# Mutants of a minibinder against an antibiotic biosynthesis monooxygenase

The target is an antibiotic biosynthesis monooxygenase from Lentisphaerota.

Target sequence: MIYVLATSELNEGCKEKFLEIVKANVPKVLAEEGCIMYTPTVDFPSGLSAQKEVRANSVTFIEGWESMDHLMKHLQSAHMAEFRKNVNGMRKSSTMNVVTPA

Starting binder sequence: QSLKSNIIVIKIFYLLFLLTLGNFPDGITQDAVLELLKKYFKEFEKENGGKKQTKKSYEKAEKVNKKEKKKIRKEVKKEAKKEAKKLKAAQ

Modelled complex:
Amino acid sequence: MIYVLATSELNEGCKEKFLEIVKANVPKVLAEEGCIMYTPTVDFPSGLSAQKEVRANSVTFIEGWESMDHLMKHLQSAHMAEFRKNVNGMRKSSTMNVVTPA
Amino acid sequence: QSLKSNIIVIKIFYLLFLLTLGNFPDGITQDAVLELLKKYFKEFEKENGGKKQTKKSYEKAEKVNKKEKKKIRKEVKKEAKKEAKKLKAAQ
Repeated sequence: MIYVLATSELNEGCKEKFLEIVKANVPKVLAEEGCIMYTPTVDFPSGLSAQKEVRANSVTFIEGWESMDHLMKHLQSAHMAEFRKNVNGMRKSSTMNVVTPA
Repeated sequence: QSLKSNIIVIKIFYLLFLLTLGNFPDGITQDAVLELLKKYFKEFEKENGGKKQTKKSYEKAEKVNKKEKKKIRKEVKKEAKKEAKKLKAAQ
């Protein structure tokens, strides 16, 4: 069981188009073998003090994969290669955390 | 598992990392990364009697010294730039 938290910071003016392309790709990812969860999210204005910022141009992917092998196959998939082409130039930076239950 | 196999796994992990970020270093393309991944997967199988990498393969490679991993990643960047030029010339 592998969980992934991947956050992209988007260039100004790209958020709407980026999310449109992401949403079109989600069904293809959910259909992959070993995909448990694949959910694009945006920051929610919780009001909780531990949430230091509501990031206006951030998209966080919350993912679940049965194994690291499934995650590696996902990253090499044709629909992910097409996704990367379609969002080219929209992302300023990205970070990733890959975690497993303790 | 041999030192050569650990090096190949580190190369694979670096290229997968580039795919997750989606922002490739200057002179490196997605197509070059995908071609090198195919090459390194084949090299791993050749070095390991036809066997594919496993969870233990990752764990062994992660124990490699940080300085050595950084050197390996620099070599992968050079190879990816060369592959990108090769693919562009073939268009």

Every structure and binding effect described here is computed, and none has been measured.

## Leu16Lys

The starting design is our initial reference. Leu16, on its first helix, rests against target Met72 and Leu75. With lysine there, the modelled interaction gets much weaker, and the mutation is dropped. The mutant has no reliable docking position, probably because a charged amine is costly to bury between hydrophobic side chains.

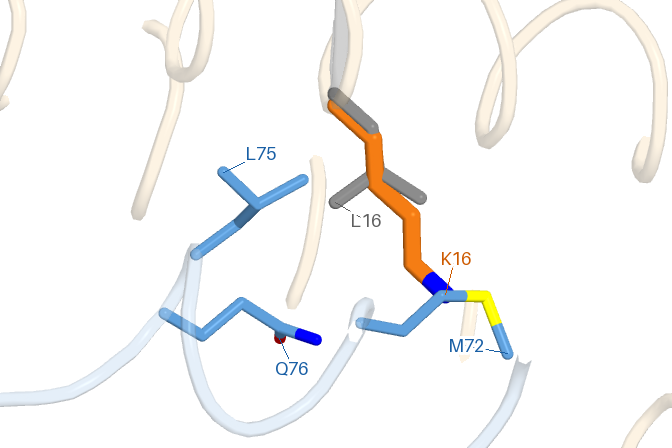
Leu16Lys laid onto the reference pose, with the old side chain gray, the new one orange, and target Met72, Leu75 and Gln76 blue. Dashes in these pictures mark polar contacts in a single prediction; the text counts only contacts that most of the models share.

## Leu19Val

A turn along the same helix, binder Leu19 lies against target Leu75 and Arg84, and its backbone hydrogen-bonds to that arginine. The valine mutant comes out far behind in the prediction, so leucine stays. No dependable complex emerges. Valine is shorter, branches close to the backbone and is less comfortable in a helix, so it may fit poorly despite being hydrophobic.

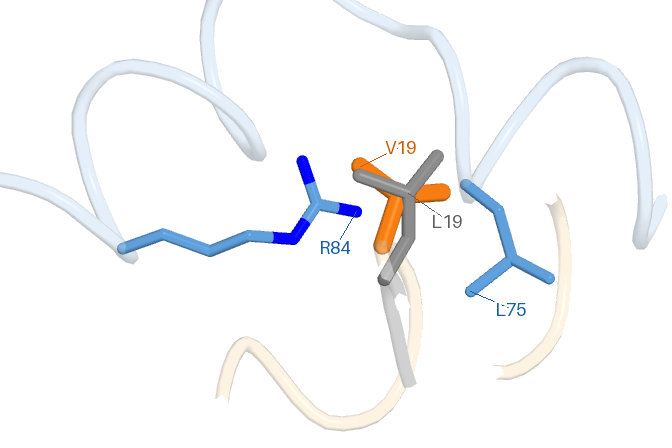
Leu19Val superimposed on the reference pose, beside target Leu75 and Arg84.

## Gln30Tyr

Gln30, on the binder's second helix, touches target Ala81 and Arg84, hydrogen-bonding to the alanine's backbone and to the arginine. Tyrosine underperforms badly in silico and is set aside. The binder's placement becomes uncertain. A glutamine amide can donate and accept hydrogen bonds at once, and a bulky ring presumably cannot put its hydroxyl where it would do the same job.

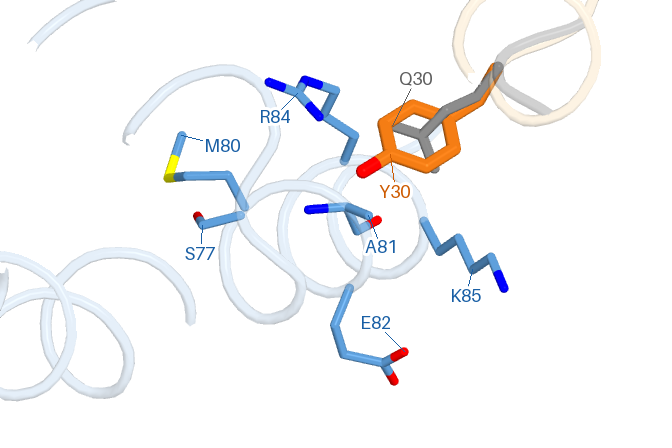
Gln30Tyr laid onto the reference pose, among target residues including Met80, Ala81, Arg84 and Lys85.

## Leu37Met

Farther along the second helix, binder Leu37 leans on target Gln76. Methionine makes the modelled interaction weaker, leaving the reference unchanged. The predicted arrangement is too uncertain to read contacts from, but a compact, branched side chain may sit here better than a long, flexible one.

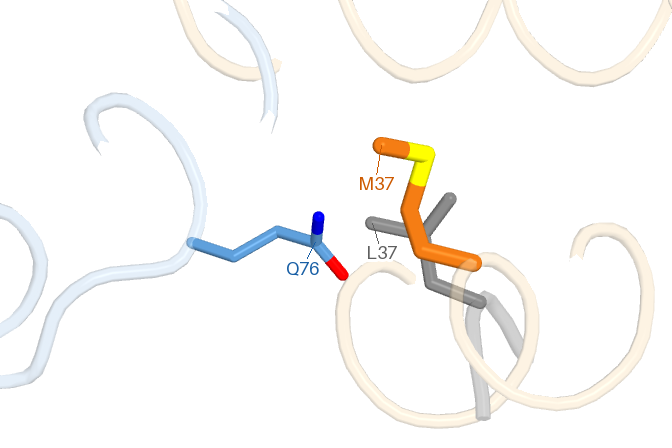
Leu37Met next to target Gln76.

## Leu19Tyr

This mutant puts an aromatic ring in place of binder Leu19, the partner of target Leu75 and Arg84. In the prediction it falls far behind the reference and is discarded. It finds no well-defined position on the target. Since the smaller valine also loses, the site seems to need a particular size and shape.

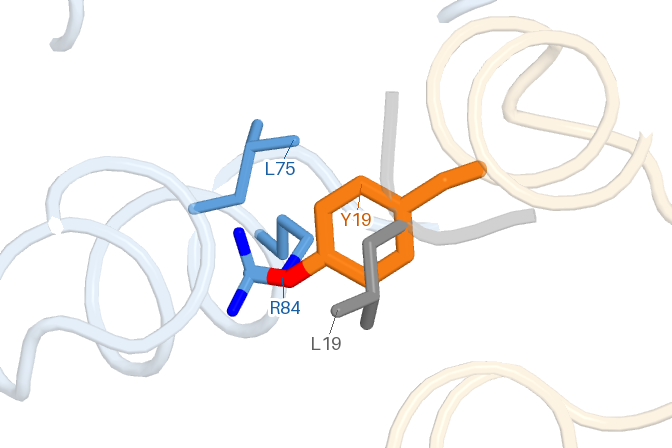
Leu19Tyr with target Leu75 and Arg84.

## Leu37Gln

Binder Leu37, which contacts target Gln76, now becomes a glutamine itself. The mutant underperforms in silico, and leucine is retained. Two amides could in principle hydrogen-bond, but there is no trustworthy pose to show such a pairing. Together with methionine, this suggests that leucine's compact nonpolar shape is useful even opposite a polar residue.

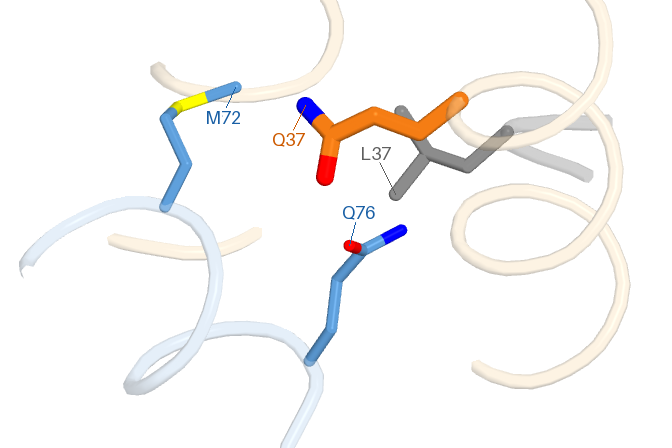
Leu37Gln near target Met72 and Gln76.

## Gly22Ser

Gly22, in the loop after the binder's first helix, only grazes target Arg91. Serine leaves the modelled interaction much weaker, so glycine stays. The complex is no longer predicted with confidence, which so marginal a contact does not explain. The loop may need a backbone conformation that glycine adopts easily, or may lack room for a side chain.

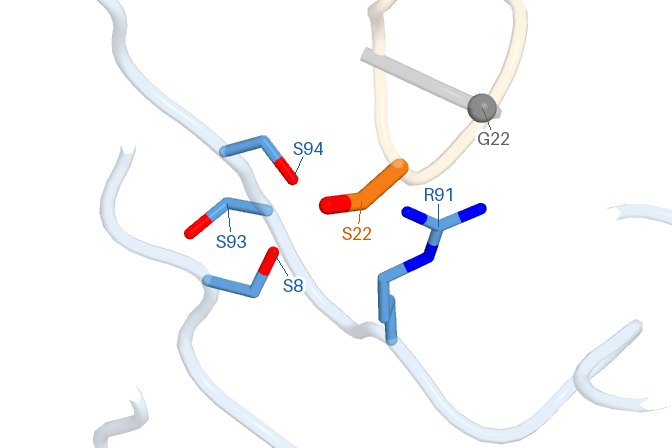
Gly22Ser superimposed on the reference pose, with target Ser8, Arg91, Ser93 and Ser94.

## Gln53Val

Gln53 sits in the loop before the binder's third helix and brushes target Asp69 and Met72. The valine mutant comes out far ahead in the prediction and becomes the reference.

Val53 makes the same glancing contacts, and the differences lie elsewhere. Binder Phe13 now meets target Met72, while binder Leu21 leaves target Ser94 and binder Tyr58 leaves target Met68 and Met72. Valine's own contacts do not account for the gain. It may restrict the loop and alter how the helices sit on the target.

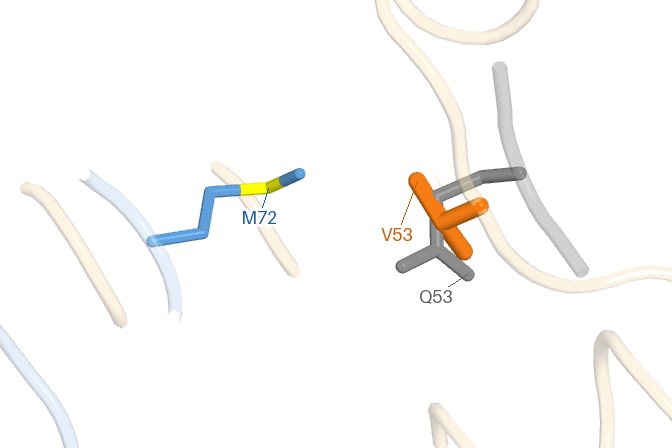
Gln53Val beside target Met72.

## Asn23Ile

With Val53 in place, binder loop residue Asn23, which hydrogen-bonds to the backbone of target Arg91, becomes isoleucine. The modelled interaction gets weaker, and the mutation is not kept. Ile23 lies against target Arg91 and Ser93, and binder Leu21 regains target Ser94, but the hydrogen bond is gone. The added packing apparently does not repay the loss of that polar link.

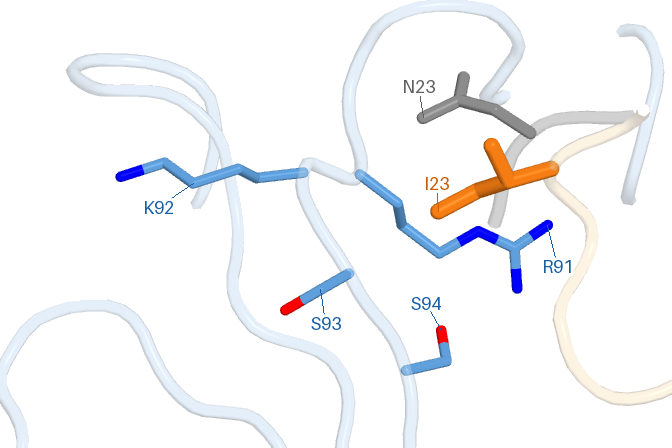
Asn23Ile alongside target Arg91, Lys92, Ser93 and Ser94.

## Gln30Asn

Asparagine shortens binder Gln30 by one methylene while keeping the amide that bonds to target Arg84 and the Ala81 backbone. This mutant underperforms by a wide margin in silico, so the reference stands. It cannot be placed reliably. Reach seems to matter as much as chemistry, since the same group on a shorter stalk probably misses its partners.

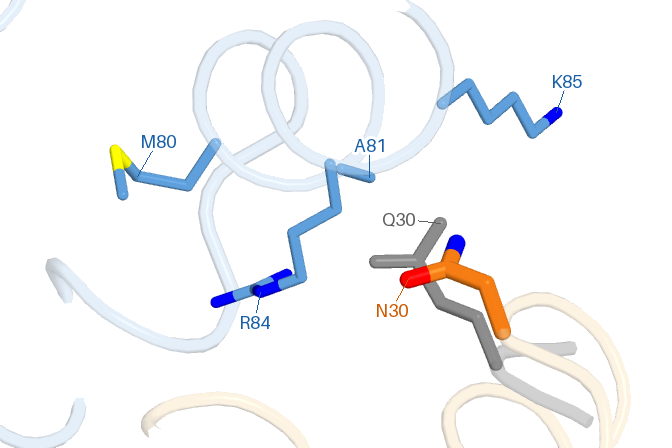
Gln30Asn with target Met80, Ala81, Arg84 and Lys85.

## Leu19Trp

Here the largest side chain replaces binder Leu19 against target Leu75 and Arg84. The prediction puts tryptophan far behind, and leucine remains. No convincing bound arrangement appears. As with tyrosine, a rigid ring could crowd the site and pull the binder's backbone away from its hydrogen bond to Arg84.

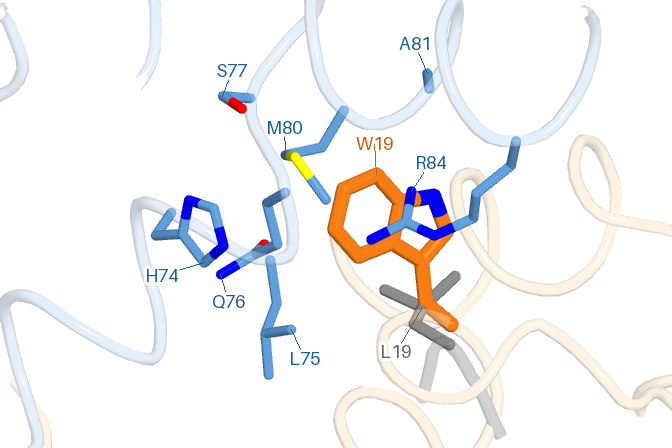
Leu19Trp laid onto the reference pose, among target residues including Leu75, Gln76, Met80 and Arg84.

## Gln30Glu

Glutamate has nearly the shape of binder Gln30, which bridges target Arg84 and the Ala81 backbone, but carries a negative charge. The modelled interaction becomes much weaker, and glutamine is kept. One might expect a salt bridge to the arginine, yet the model settles on no reliable pose. A carboxylate cannot donate a hydrogen bond to a backbone carbonyl, which may be the difficulty at Ala81.

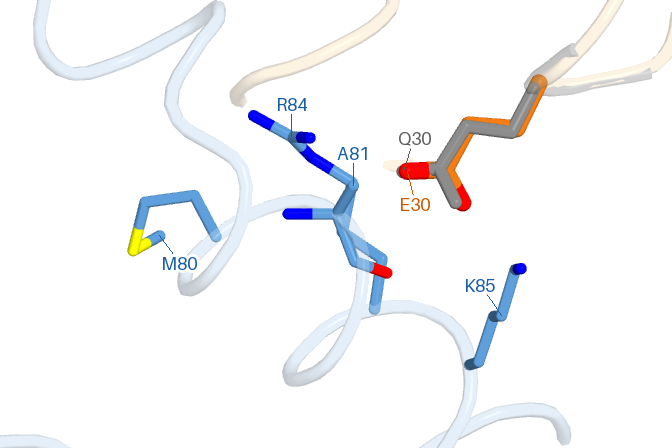
Gln30Glu superimposed on the reference pose, with target Met80, Ala81, Arg84 and Lys85.

## Leu19Met

Methionine offers target Leu75 and Arg84 a flexible hydrophobic chain of about the same volume as binder Leu19. In silico it underperforms heavily, and the reference is unchanged. Again the docking is unresolved. With smaller, larger and similarly sized replacements all losing, the likeliest requirement is leucine's own branched shape.

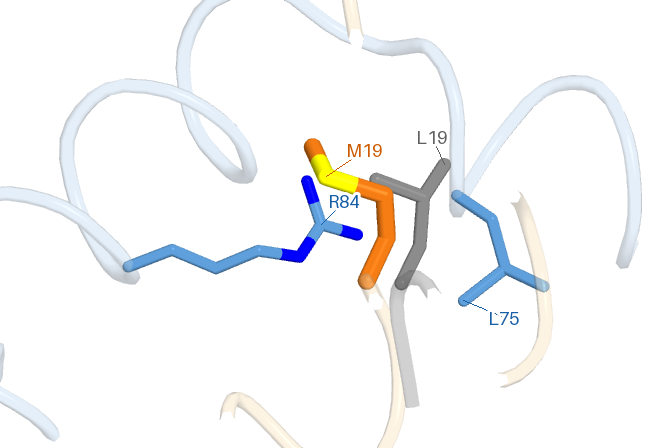
Leu19Met beside target Leu75 and Arg84.

## Lys55Tyr

Lys55, on the binder's third helix, makes only passing contact with target Asp69. With tyrosine the modelled interaction gets much stronger, and this mutant, still carrying Val53, becomes the reference.

Tyr55 rests on target Met68, and its backbone hydrogen-bonds to target Asp69, although binder Leu37 loses touch with target Gln76. Aromatic rings pair well with methionine, so the tyrosine plausibly anchors this end of the interface.

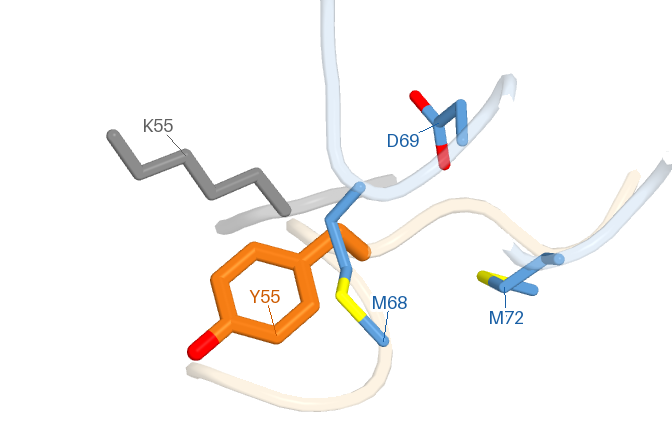
Lys55Tyr with target Met68, Asp69 and Met72.

## Phe41Gln

Phe41, on the binder's second helix, presses against target Gln76. The glutamine mutant outperforms the reference in silico and takes its place, so Gln41 is carried forward with Val53 and Tyr55. Gln41 hardly reaches Gln76, but binder Leu37 recovers its contact there. Removing the ring may let the leucine settle back while leaving a more suitable polar group at the rim.

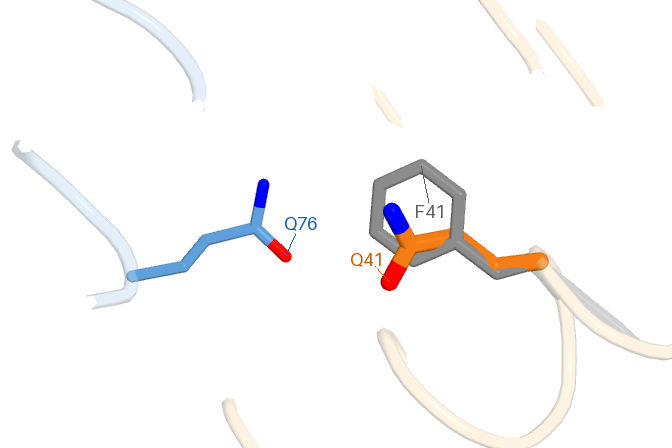
Phe41Gln next to target Gln76.

## Thr20Phe

Thr20, on the binder's first helix, sits against target Leu75 and Met96. Phenylalanine comes out behind in the prediction and is not adopted. The ring keeps both partners and also reaches target Val4, Leu71 and Val98, but binder Asn23 loses its hydrogen bond to the target's Arg91 backbone. The bulk may displace the neighbouring loop. As with Asn23Ile, extra packing does not appear to make up for that bond.

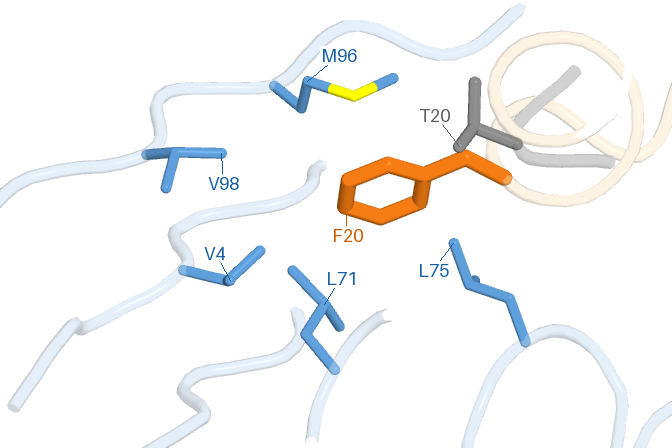
Thr20Phe among target Val4, Leu71, Leu75, Met96 and Val98.

## Gln30Phe

Phenylalanine puts a nonpolar ring where binder Gln30 packs and hydrogen-bonds with target Ala81 and Arg84. The result is a much weaker modelled interaction, so glutamine stays. Phe30 lies against target Arg84 and Lys85, with the hydrogen bonds and the Ala81 contact gone. All the replacements here are consistent with a need for both a donor and an acceptor at glutamine's reach.

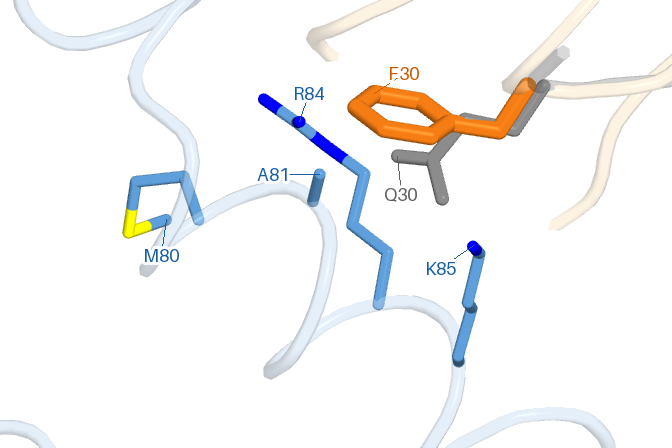
Gln30Phe with target Met80, Ala81, Arg84 and Lys85.

## Tyr55Arg

Binder Tyr55, which contacts target Met68 and bonds through its backbone to target Asp69, becomes arginine. The mutant comes out behind in the prediction, and tyrosine is retained. Arg55 keeps both interactions, so the contacts alone do not explain the difference. Since lysine also trails tyrosine, a ring probably covers the methionine better than a flexible, positively charged chain does, even with an aspartate nearby.

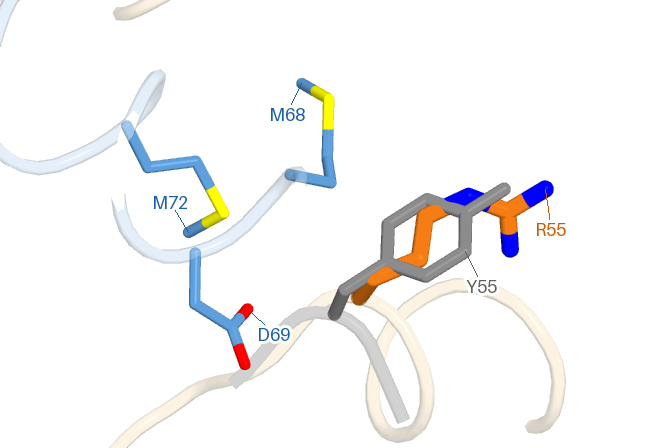
Tyr55Arg beside target Met68, Asp69 and Met72.

## Phe41Gln/Gln53Val/Lys55Tyr

The best design of the series is Phe41Gln/Gln53Val/Lys55Tyr. It comes out far ahead of the starting binder in the prediction, and its interface is modelled with confidence.

Final binder sequence: QSLKSNIIVIKIFYLLFLLTLGNFPDGITQDAVLELLKKYQKEFEKENGGKKVTYKSYEKAEKVNKKEKKKIRKEVKKEAKKEAKKLKAAQ

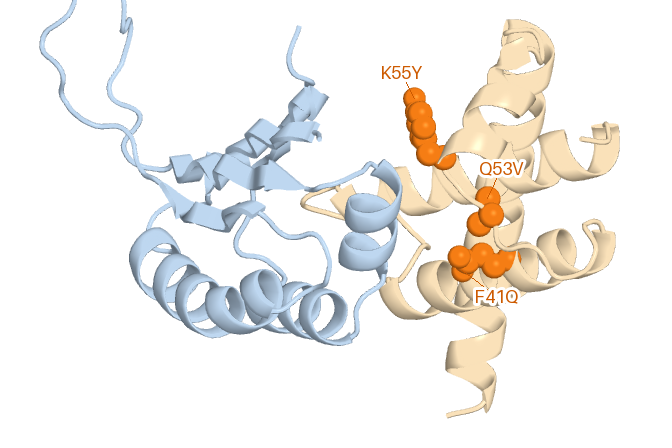
The whole final complex, with the target pale blue, the binder pale orange and the Phe41Gln/Gln53Val/Lys55Tyr side chains as orange spheres.

## What this target wants from a binder

The predictions favor a closely fitted, largely hydrophobic face on the binder's first helix. Binder Phe13 and Leu16 cover target Met72, with Leu16 also touching target Gln76. Binder Leu19 meets target Leu75 and Arg84, and binder Thr20 meets target Leu75 and Met96. Position 19 prefers leucine to every alternative tried, position 16 prefers it to a charged lysine, and position 20 does better with threonine than with a large ring.

Around that face, they favor precisely placed amides: binder Gln30 for target Arg84 and the Ala81 backbone, and binder Asn23 for the target's Arg91 backbone. Opposite target Gln76, the preferred binder combination is leucine at 37 with glutamine at 41. Target Met68 is best served by tyrosine at binder position 55. The binder's loops matter even where they scarcely meet the target, with glycine favored at 22 and valine at 53.

The changes to avoid, on these predictions, are putting charge into the hydrophobic face, reshaping Leu19, altering the length or chemistry of Gln30, and adding hydrophobic bulk at the expense of a hydrogen bond to the target's backbone.